Substitutions in a minibinder against a putative phage death-on-curing protein

The target is a putative phage death-on-curing protein from Burkholderiales: MLLDAPYVITVHDHILFAEGGLPGYGQAGIGGVEAVLARVENHAYYAGLDDIFGIAAMYAVAIARGHVFNDGNKRTALVCALAFLDLEGYDLPAGPEIEVQLVEIMVEVAQGKVEREDLADYLSVIYGPRESNLPA

The starting design is a minibinder of 63 residues: MKEVEREAEKIVASLNNEEVMSVLVGLRVKMVLNSPPEGTREYKILKAALKVFREAYKKRMGL

Modelled complex:
């Protein structure tokens, strides 16, 4: 189930409410949200809707790099990627260590050091055959 | 956690589609960015509520 603009905007609103930051959209306004979602939809169309970790990674990369919002782009990107996986039936791995790792990886995504395919591979390892009783 | 699920379902019944989405998103944000430790009662409550709201959201979106 692909996310829509109201969902992504609501994620951003919750992040700013919880953690603060400068509200509002980047230069493209709300059209920046719509453009990112169109890119994700196009990726899913060509890769197939069953490319679950690829689609999740596309949310993360497109939102984090798209300057969609004034603040909170990386955290919005992360939450949206993981929200997509949750809607597809994949449970988020528990633990503060994984949360810190995911946040740190999103910094590298925003810097262009981690590409979509690398992130998709990382997510597939985290969510793959569940090794919830074993460290990553 | 069946009791938590029943209470969550009662809350869902009182909410419109945008309110269901907003609650789901709030639970998801907490689960990703400020999750309680695994194994705690708070974590189990959060997961149970998330399950109910995820299913409700999907149903209201026609999925």
């Amino acid at each position: 189930m692909l996310l829509d603009a109201p969902y992504v905007i609501t994620v951003h609103d919750h992040i700013l409410f919880a953690e603060g930051g400068l509200p509002g959209y980047g230069q493209a306004g709300i059209g920046g949200v719509e453009a990112v979602l169109a890119r994700v939809e196009n990726h899913a169309y060509y890769a197939g809707l069953d490319d679950i970790f690829g689609i999740a990674a596309m949310y993360a990369v497109a939102i984090a790099r798209g300057h969609v919002f004034n603040d909170g782009n990386k955290r919005t990107a992360l939450v949206c990627a993981l929200a997509f996986l949750d809607l597809e039936g994949y449970d988020l791995p528990a633990g503060p260590e994984i949360e810190v790792q995911l946040v740190e990886i999103m910094v590298e995504v925003a810097q262009g050091k981690v590409e979509r395919e690398d992130l998709a591979d990382y997510l597939s390892v985290i969510y793959g055959p569940r090794e919830s009783n074993l460290p990553a | 956690m069946k009791e938590v699920e029943r209470e969550a379902e009662k809350i869902v019944a009182s909410l419109n589609n945008e309110e269901v989405m907003s609650v789901l998103v709030g639970l998801r944000v907490k689960m990703v960015l400020n999750s309680p430790p695994e194994g705690t009662r708070e974590y189990k409550i959060l997961k149970a509520a998330l399950k109910v709201f995820r299913e409700a959201y999907k149903k209201r979106m026609g999925l």

The binder's second helix lies across a helical target surface that includes Tyr7, His14, Ile15, Val79 and Leu82. Its third helix reaches target Met1, Asp86 and Leu87, while the loop between these helices meets target Ala94 and Glu99. All structures and outcomes here come from computation, so the labels reflect predictions and not measured affinities. Each candidate is compared with its parent, the best design so far, and every substitution is in the binder.

1. What do Gly26His and Val29Trp do together in the second helix? Result: The pair is predicted to be deleterious. Binder His26 gains a hydrogen bond to target His14, and Trp29 trades target Ile15 for Ala18 and a hydrogen bond to Glu19. However, binder Ser22 loses its hydrogen bonds to target His14, and binder Leu33 leaves Ile15. The added bulk may disturb more than it contributes.

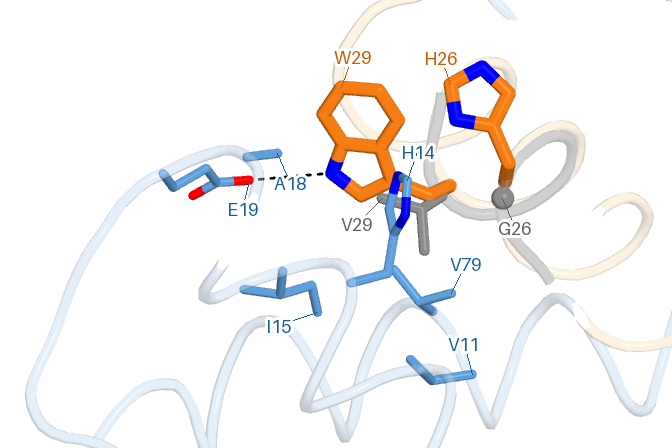
Val29Trp and Gly26His near target His14, Ile15, Ala18 and Glu19, with old side chains in gray, new ones in orange and target residues in blue. Each close-up shows one of several predicted models, with close polar atoms joined by dashes; the discussion ignores those that don't recur across predictions.

2. How does Gly26Asn fare alongside Val32Ile? Result: The prediction is deleterious. Binder Asn26 rests against target His14, which glycine only grazes, and Ile32 keeps valine's contacts with target Leu78, Val79 and Leu82. Farther away, binder Tyr57 loses target Leu87. These small shifts do not clearly explain the outcome.

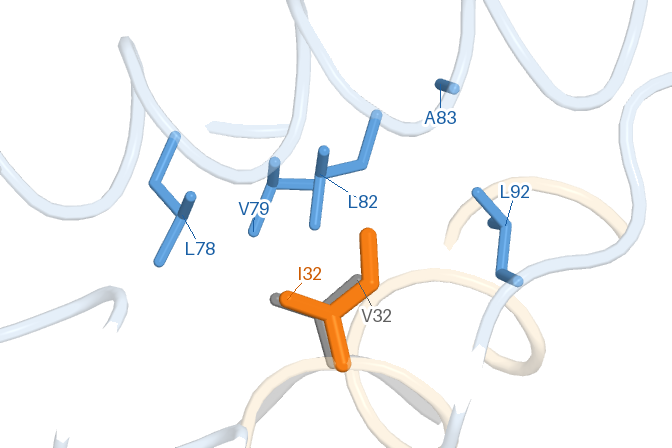
Val32Ile among target Leu78, Val79, Leu82, Ala83 and Leu92.

3. What happens when Met31Ala shortens a side chain in the second helix? Result: The substitution is predicted to be neutral, and the parent stays. Methionine only brushes target Leu92 and Glu99, and alanine still brushes Glu99, so the long side chain appears to contribute little.

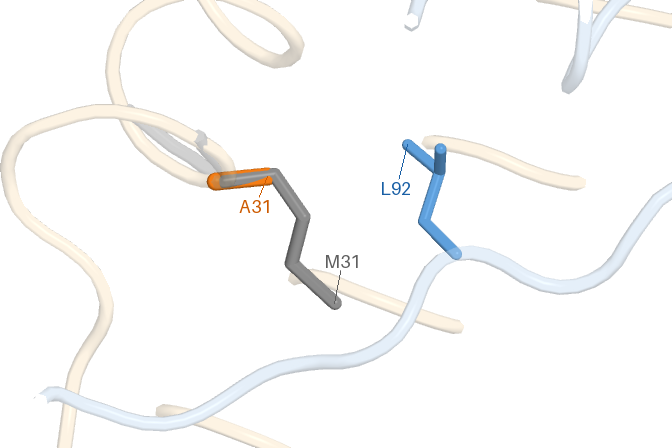
Met31Ala beside target Leu92.

4. And what of the same shortening earlier in that helix, Met21Ala? Result: This one is predicted to be strongly deleterious. Binder Met21 lies against target Pro6 and Tyr7, whereas alanine makes no lasting contact. Methionine's flexible, nonpolar chain can mould itself to both rings, and a lone methyl group probably cannot reach them.

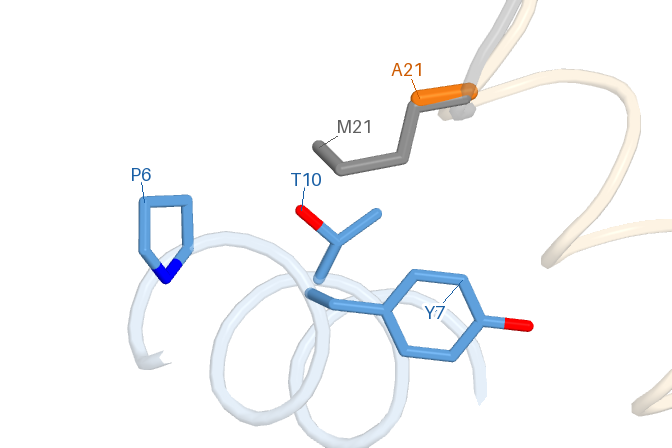
Met21Ala beside target Pro6, Tyr7 and Thr10.

5. What follows from Lys58Tyr in the third helix and Leu63Ser at the tail? Result: Together they are predicted to be deleterious. Binder Lys58 leans on target Leu87 and hydrogen bonds to its backbone, while tyrosine meets target Met1 instead. Binder Ser63 gives up leucine's contact with Met1. A new salt bridge from binder Arg54 to target Asp91 apparently does not make up for these losses.

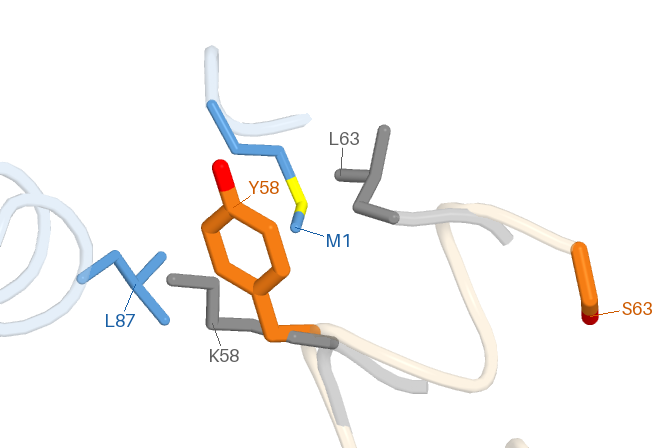
Lys58Tyr and Leu63Ser near target Met1 and Leu87.

6. How do Lys44Arg and Met61Gln, both in the third helix, affect the design? Result: They are predicted to be beneficial, and this candidate becomes the parent. Position 44 has no sustained target contact with either side chain, and Gln61 touches target Met1 as methionine does. Binder Tyr43 even loosens its contact with target Ala94. The contacts do not explain the gain, and neither substitution can be credited alone.

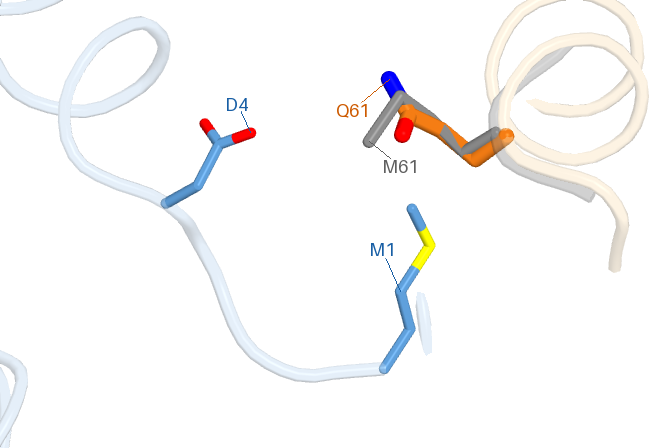
Met61Gln near target Met1 and Asp4.

7. What is the effect of removing a hydroxyl from the third helix with Tyr43Phe? Result: A neutral effect is predicted, so tyrosine stays. It skims target Leu92, Pro93 and Ala94, while phenylalanine skims only Ala94. The hydroxyl makes no hydrogen bond to the target, which may be why it is dispensable.

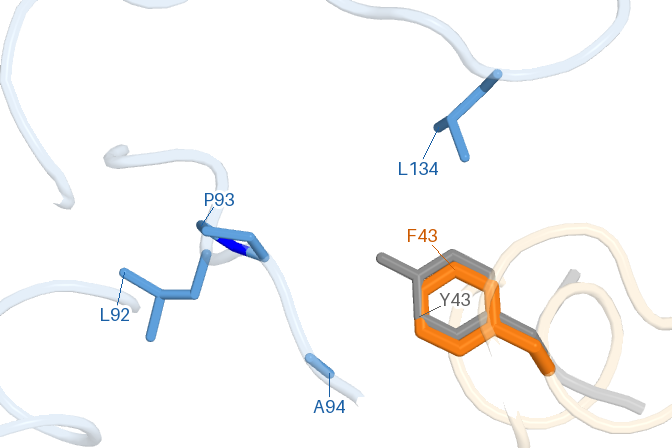
Tyr43Phe near target Leu92, Pro93, Ala94 and Leu134.

8. How does the second helix respond to Val29Leu and Leu33Ile? Result: The combination is predicted to be strongly deleterious. Both positions lose target Ile15, leaving Leu29 on target His14 and Ile33 on target Arg75. Target Val79 also loses contact with binder positions 32 and 33. Since both replacements remain hydrophobic, side-chain shape seems to matter on this patch.

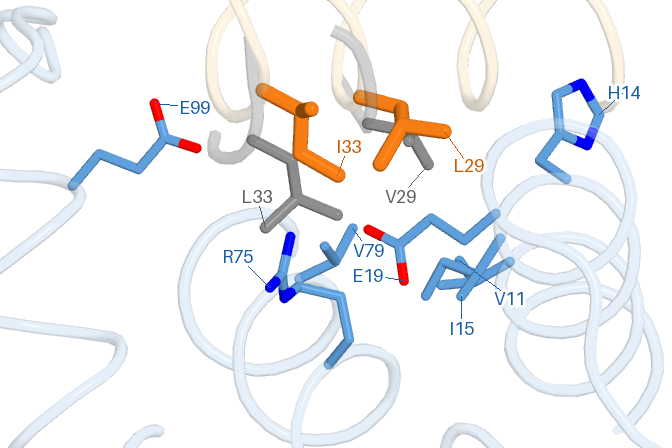
Leu33Ile and Val29Leu near target His14, Ile15, Arg75 and Val79.

9. What does Lys58Ser do on its own? Result: It is predicted to be deleterious. Serine makes only glancing contact with target Met1 and Leu87, giving up both lysine's packing against Leu87 and its hydrogen bond to that backbone. Serine is probably too short, though this candidate cannot tell us which loss matters.

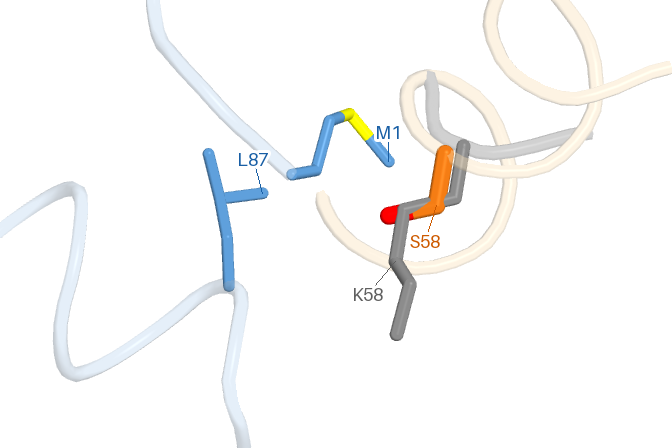
Lys58Ser near target Met1 and Leu87.

10. What about Lys58Ile, paired with Glu38Tyr in the loop? Result: This candidate is predicted to be neutral and is not carried forward. Position 38 remains at the fringe of target Ala94. Binder Ile58 lacks the hydrogen bond but still sits against target Leu87. Set beside the serine result, this suggests that packing matters more than the bond, although Tyr38 could be compensating.

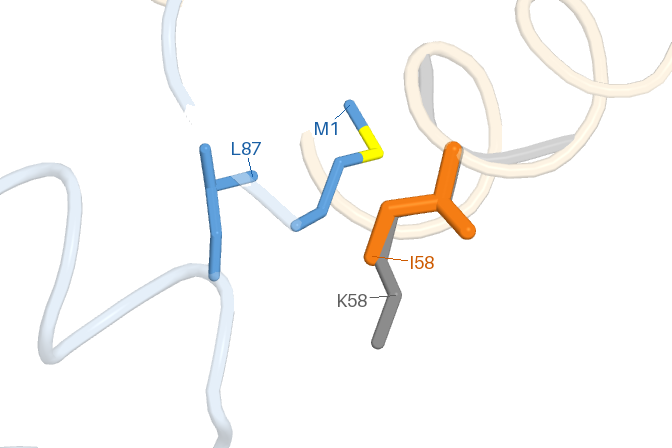
Lys58Ile near target Met1 and Leu87.

11. What comes of combining Val32Ile with Leu50Arg in the third helix? Result: The prediction is strongly deleterious. Binder Ile32 adds target Leu92 to its neighbours, and Arg50 forms a salt bridge with target Asp86, which leucine scarcely reaches. Binder Arg28 and Glu38 gain contacts too, so the contacts do not account for the decline. One possibility is crowding of positive charge, as binder Arg28 and Arg54 already pair with Asp86.

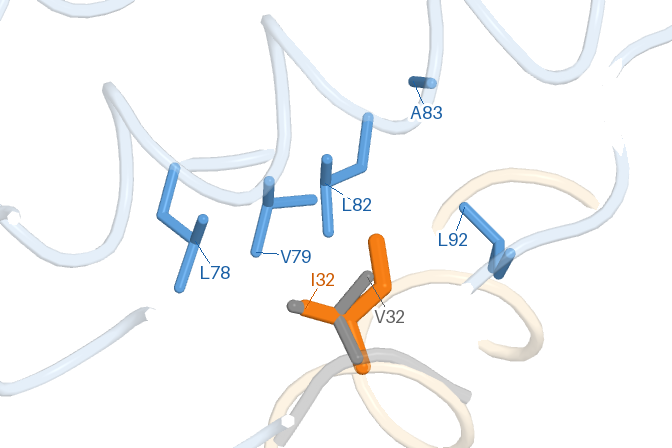
Val32Ile with target Leu78, Val79, Leu82, Ala83 and Leu92.

12. How does Val32Ile fare with Met21Arg instead? Result: This pairing is predicted to be deleterious. Binder Arg21 keeps the contacts with target Pro6 and Tyr7 and adds a hydrogen bond to Thr10. Binder Ile32 keeps valine's neighbours, but Leu33 loses target Ile15. Val32Ile recurs in losing candidates, which casts suspicion on its extra bulk, but it is never tested alone.

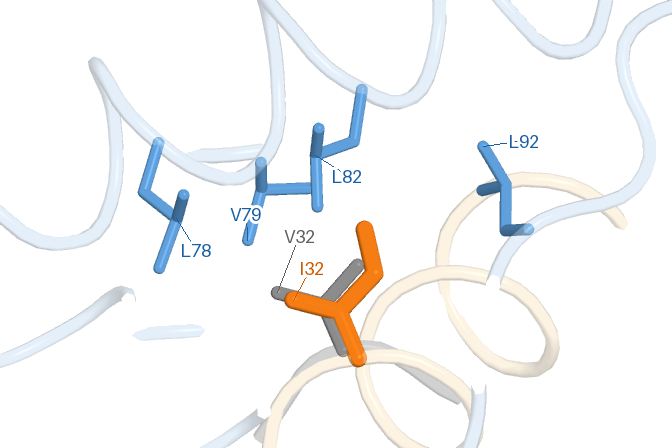
Val32Ile beside target Leu78, Val79, Leu82 and Leu92.

13. What happens when Arg28Gln removes a charge from the second helix? Result: The substitution is predicted to be strongly beneficial and joins Lys44Arg and Met61Gln in the new parent. Glutamine stays against target Ala83 and replaces the salt bridge to Asp86 with hydrogen bonds to target Tyr7 and Asp86. Binder Leu24 now meets Tyr7, and binder Met31 and Val32 meet target Leu92. The shorter amide plausibly lets the helix settle closer while still satisfying polar partners.

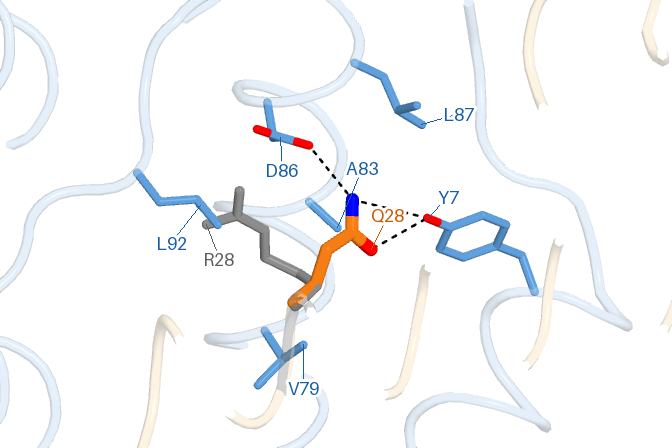
Arg28Gln among target Tyr7, Ala83, Asp86 and Leu92.

14. What do the longer side chains of Ser22Lys and Val25Met do in the same helix? Result: They are predicted to be strongly deleterious. Position 22 keeps its backbone hydrogen bond with target His14 but loses the side-chain one, and Met25 loses His14. Binder Met21 leaves target Pro6 and Tyr7, and binder Leu24 also leaves Tyr7. Despite new backbone hydrogen bonds at binder Gly26 and Asn34, the pattern suggests that this end of the helix is pushed out of place.

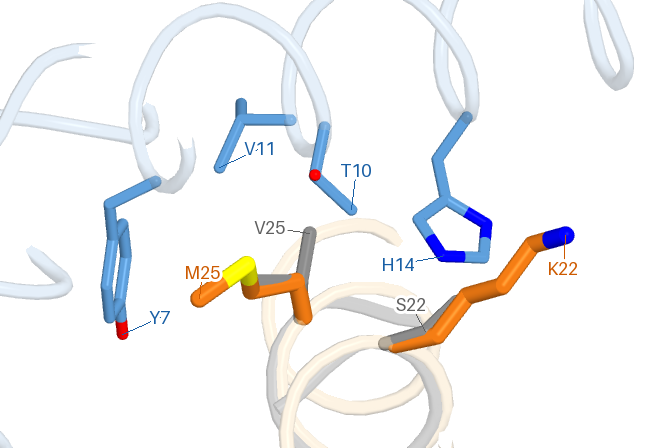
Val25Met and Ser22Lys near target Tyr7, Thr10, Val11 and His14.

15. How does Tyr43Phe behave in the parent carrying Gln28? Result: Again it is predicted to be neutral, and the parent is retained. Either ring now rests on target Ala94, consistent with a contact that needs no hydroxyl.

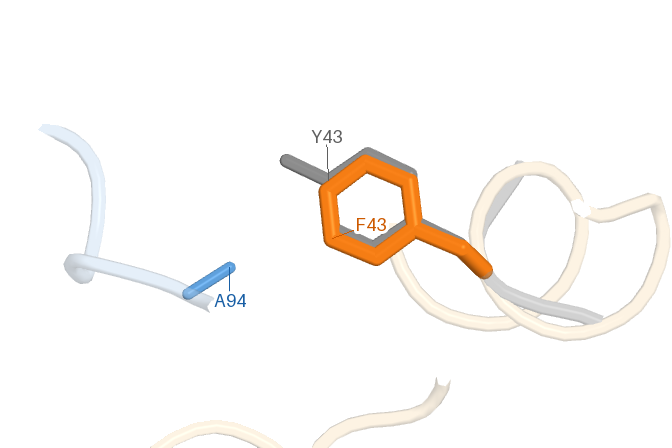
Tyr43Phe beside target Ala94.

16. What is the effect of Val25Met together with Val32Asn? Result: A strongly deleterious effect is predicted. Binder Met25 again loses target His14, while binder Met21 and Leu24 lose target Tyr7. Binder Asn32 keeps Leu82 but loses target Leu78, Val79 and Leu92, and binder Ser35 drops a hydrogen bond to target Glu99. Bulk at position 25 and a polar amide on a hydrophobic patch could each be responsible.

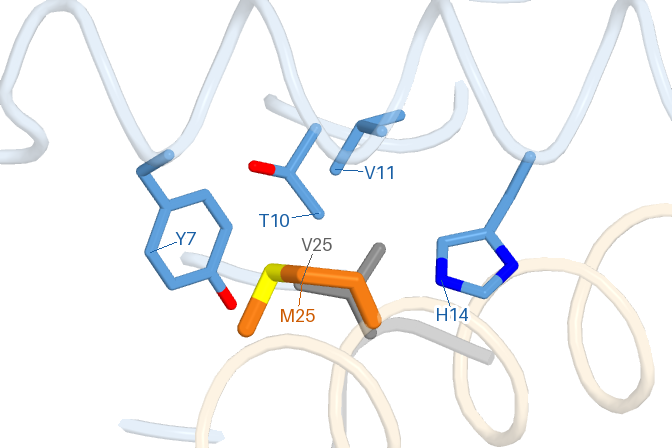
Val25Met among target Tyr7, Thr10, Val11 and His14.

17. What does Met31Ala do now that methionine lies against target Leu92? Result: The prediction is still neutral, and methionine stays. Alanine also reaches Leu92, suggesting that the contact needs only the base of the side chain. Binder Ser35 loses a hydrogen bond to target Glu99 at no evident cost.

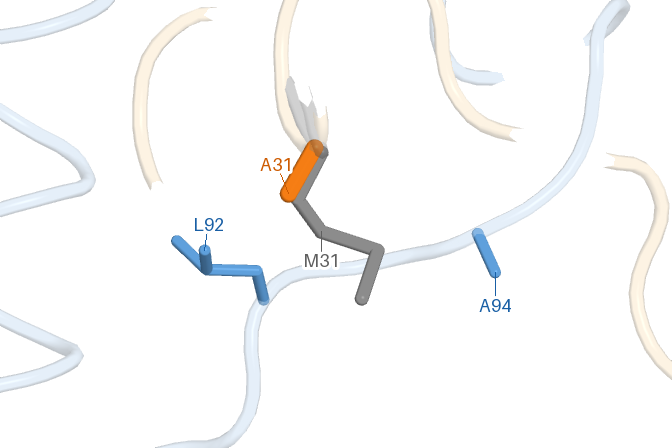
Met31Ala near target Leu92 and Ala94.

18. How does an aromatic ring fare when Val29Tyr is made alone? Result: It is predicted to be deleterious. Tyrosine keeps target Ile15, adds Ala18 and hydrogen bonds to Glu19, and binder Leu50 gains target Asp86. Yet binder Leu24, Val32 and Leu33 lose target Tyr7, Leu92 and Ile15, respectively. As with tryptophan, a large ring here seems to win local contacts at the expense of the rest of the helix.

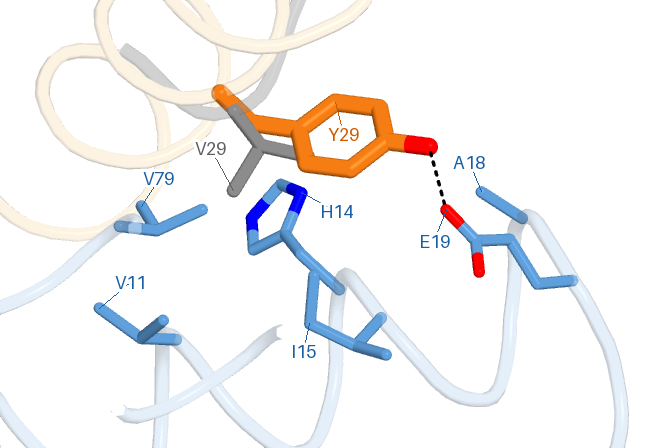
Val29Tyr near target His14, Ile15, Ala18 and Glu19.

The best design overall is candidate 13, which carries Arg28Gln, Lys44Arg and Met61Gln: MKEVEREAEKIVASLNNEEVMSVLVGLQVKMVLNSPPEGTREYRILKAALKVFREAYKKRQGL

It is predicted to be far better than the starting design, and its interface is modelled with confidence.

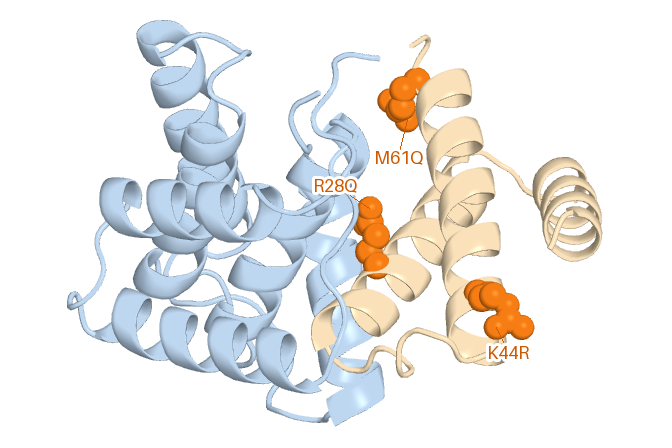
The whole final complex, with the target in pale blue, the binder in pale orange and the side chains that differ from the start as orange spheres.

What does this target want from a binder? The predictions favor a closely fitting second helix, with Gln28 hydrogen bonding to target Tyr7 and Asp86 and a long side chain, Met21, covering target Pro6 and Tyr7. They also favor keeping small Ser22 and Gly26 near target His14, and Val25, Val29, Val32 and Leu33 against the largely hydrophobic surface, though much of that evidence comes from paired substitutions.

In the third helix, the favored design retains Arg54 against target Asp86 and Tyr57 against target Met1, Tyr7 and Leu87. Binder position 58 appears to need a side chain that packs against Leu87, as lysine and isoleucine do. Arg44 and Gln61 are favored as a pair, while alanine at 31 and phenylalanine at 43 are tolerated.

The predictions argue against cutting back binder positions 21 or 58 to very small residues, enlarging position 29 and, less certainly, enlarging 22, 25, 26 or 32, reshaping 33, making 32 polar or putting arginine at 50. An extra hydrogen bond or salt bridge is no assurance of better predicted binding, especially when it costs packing along the second helix.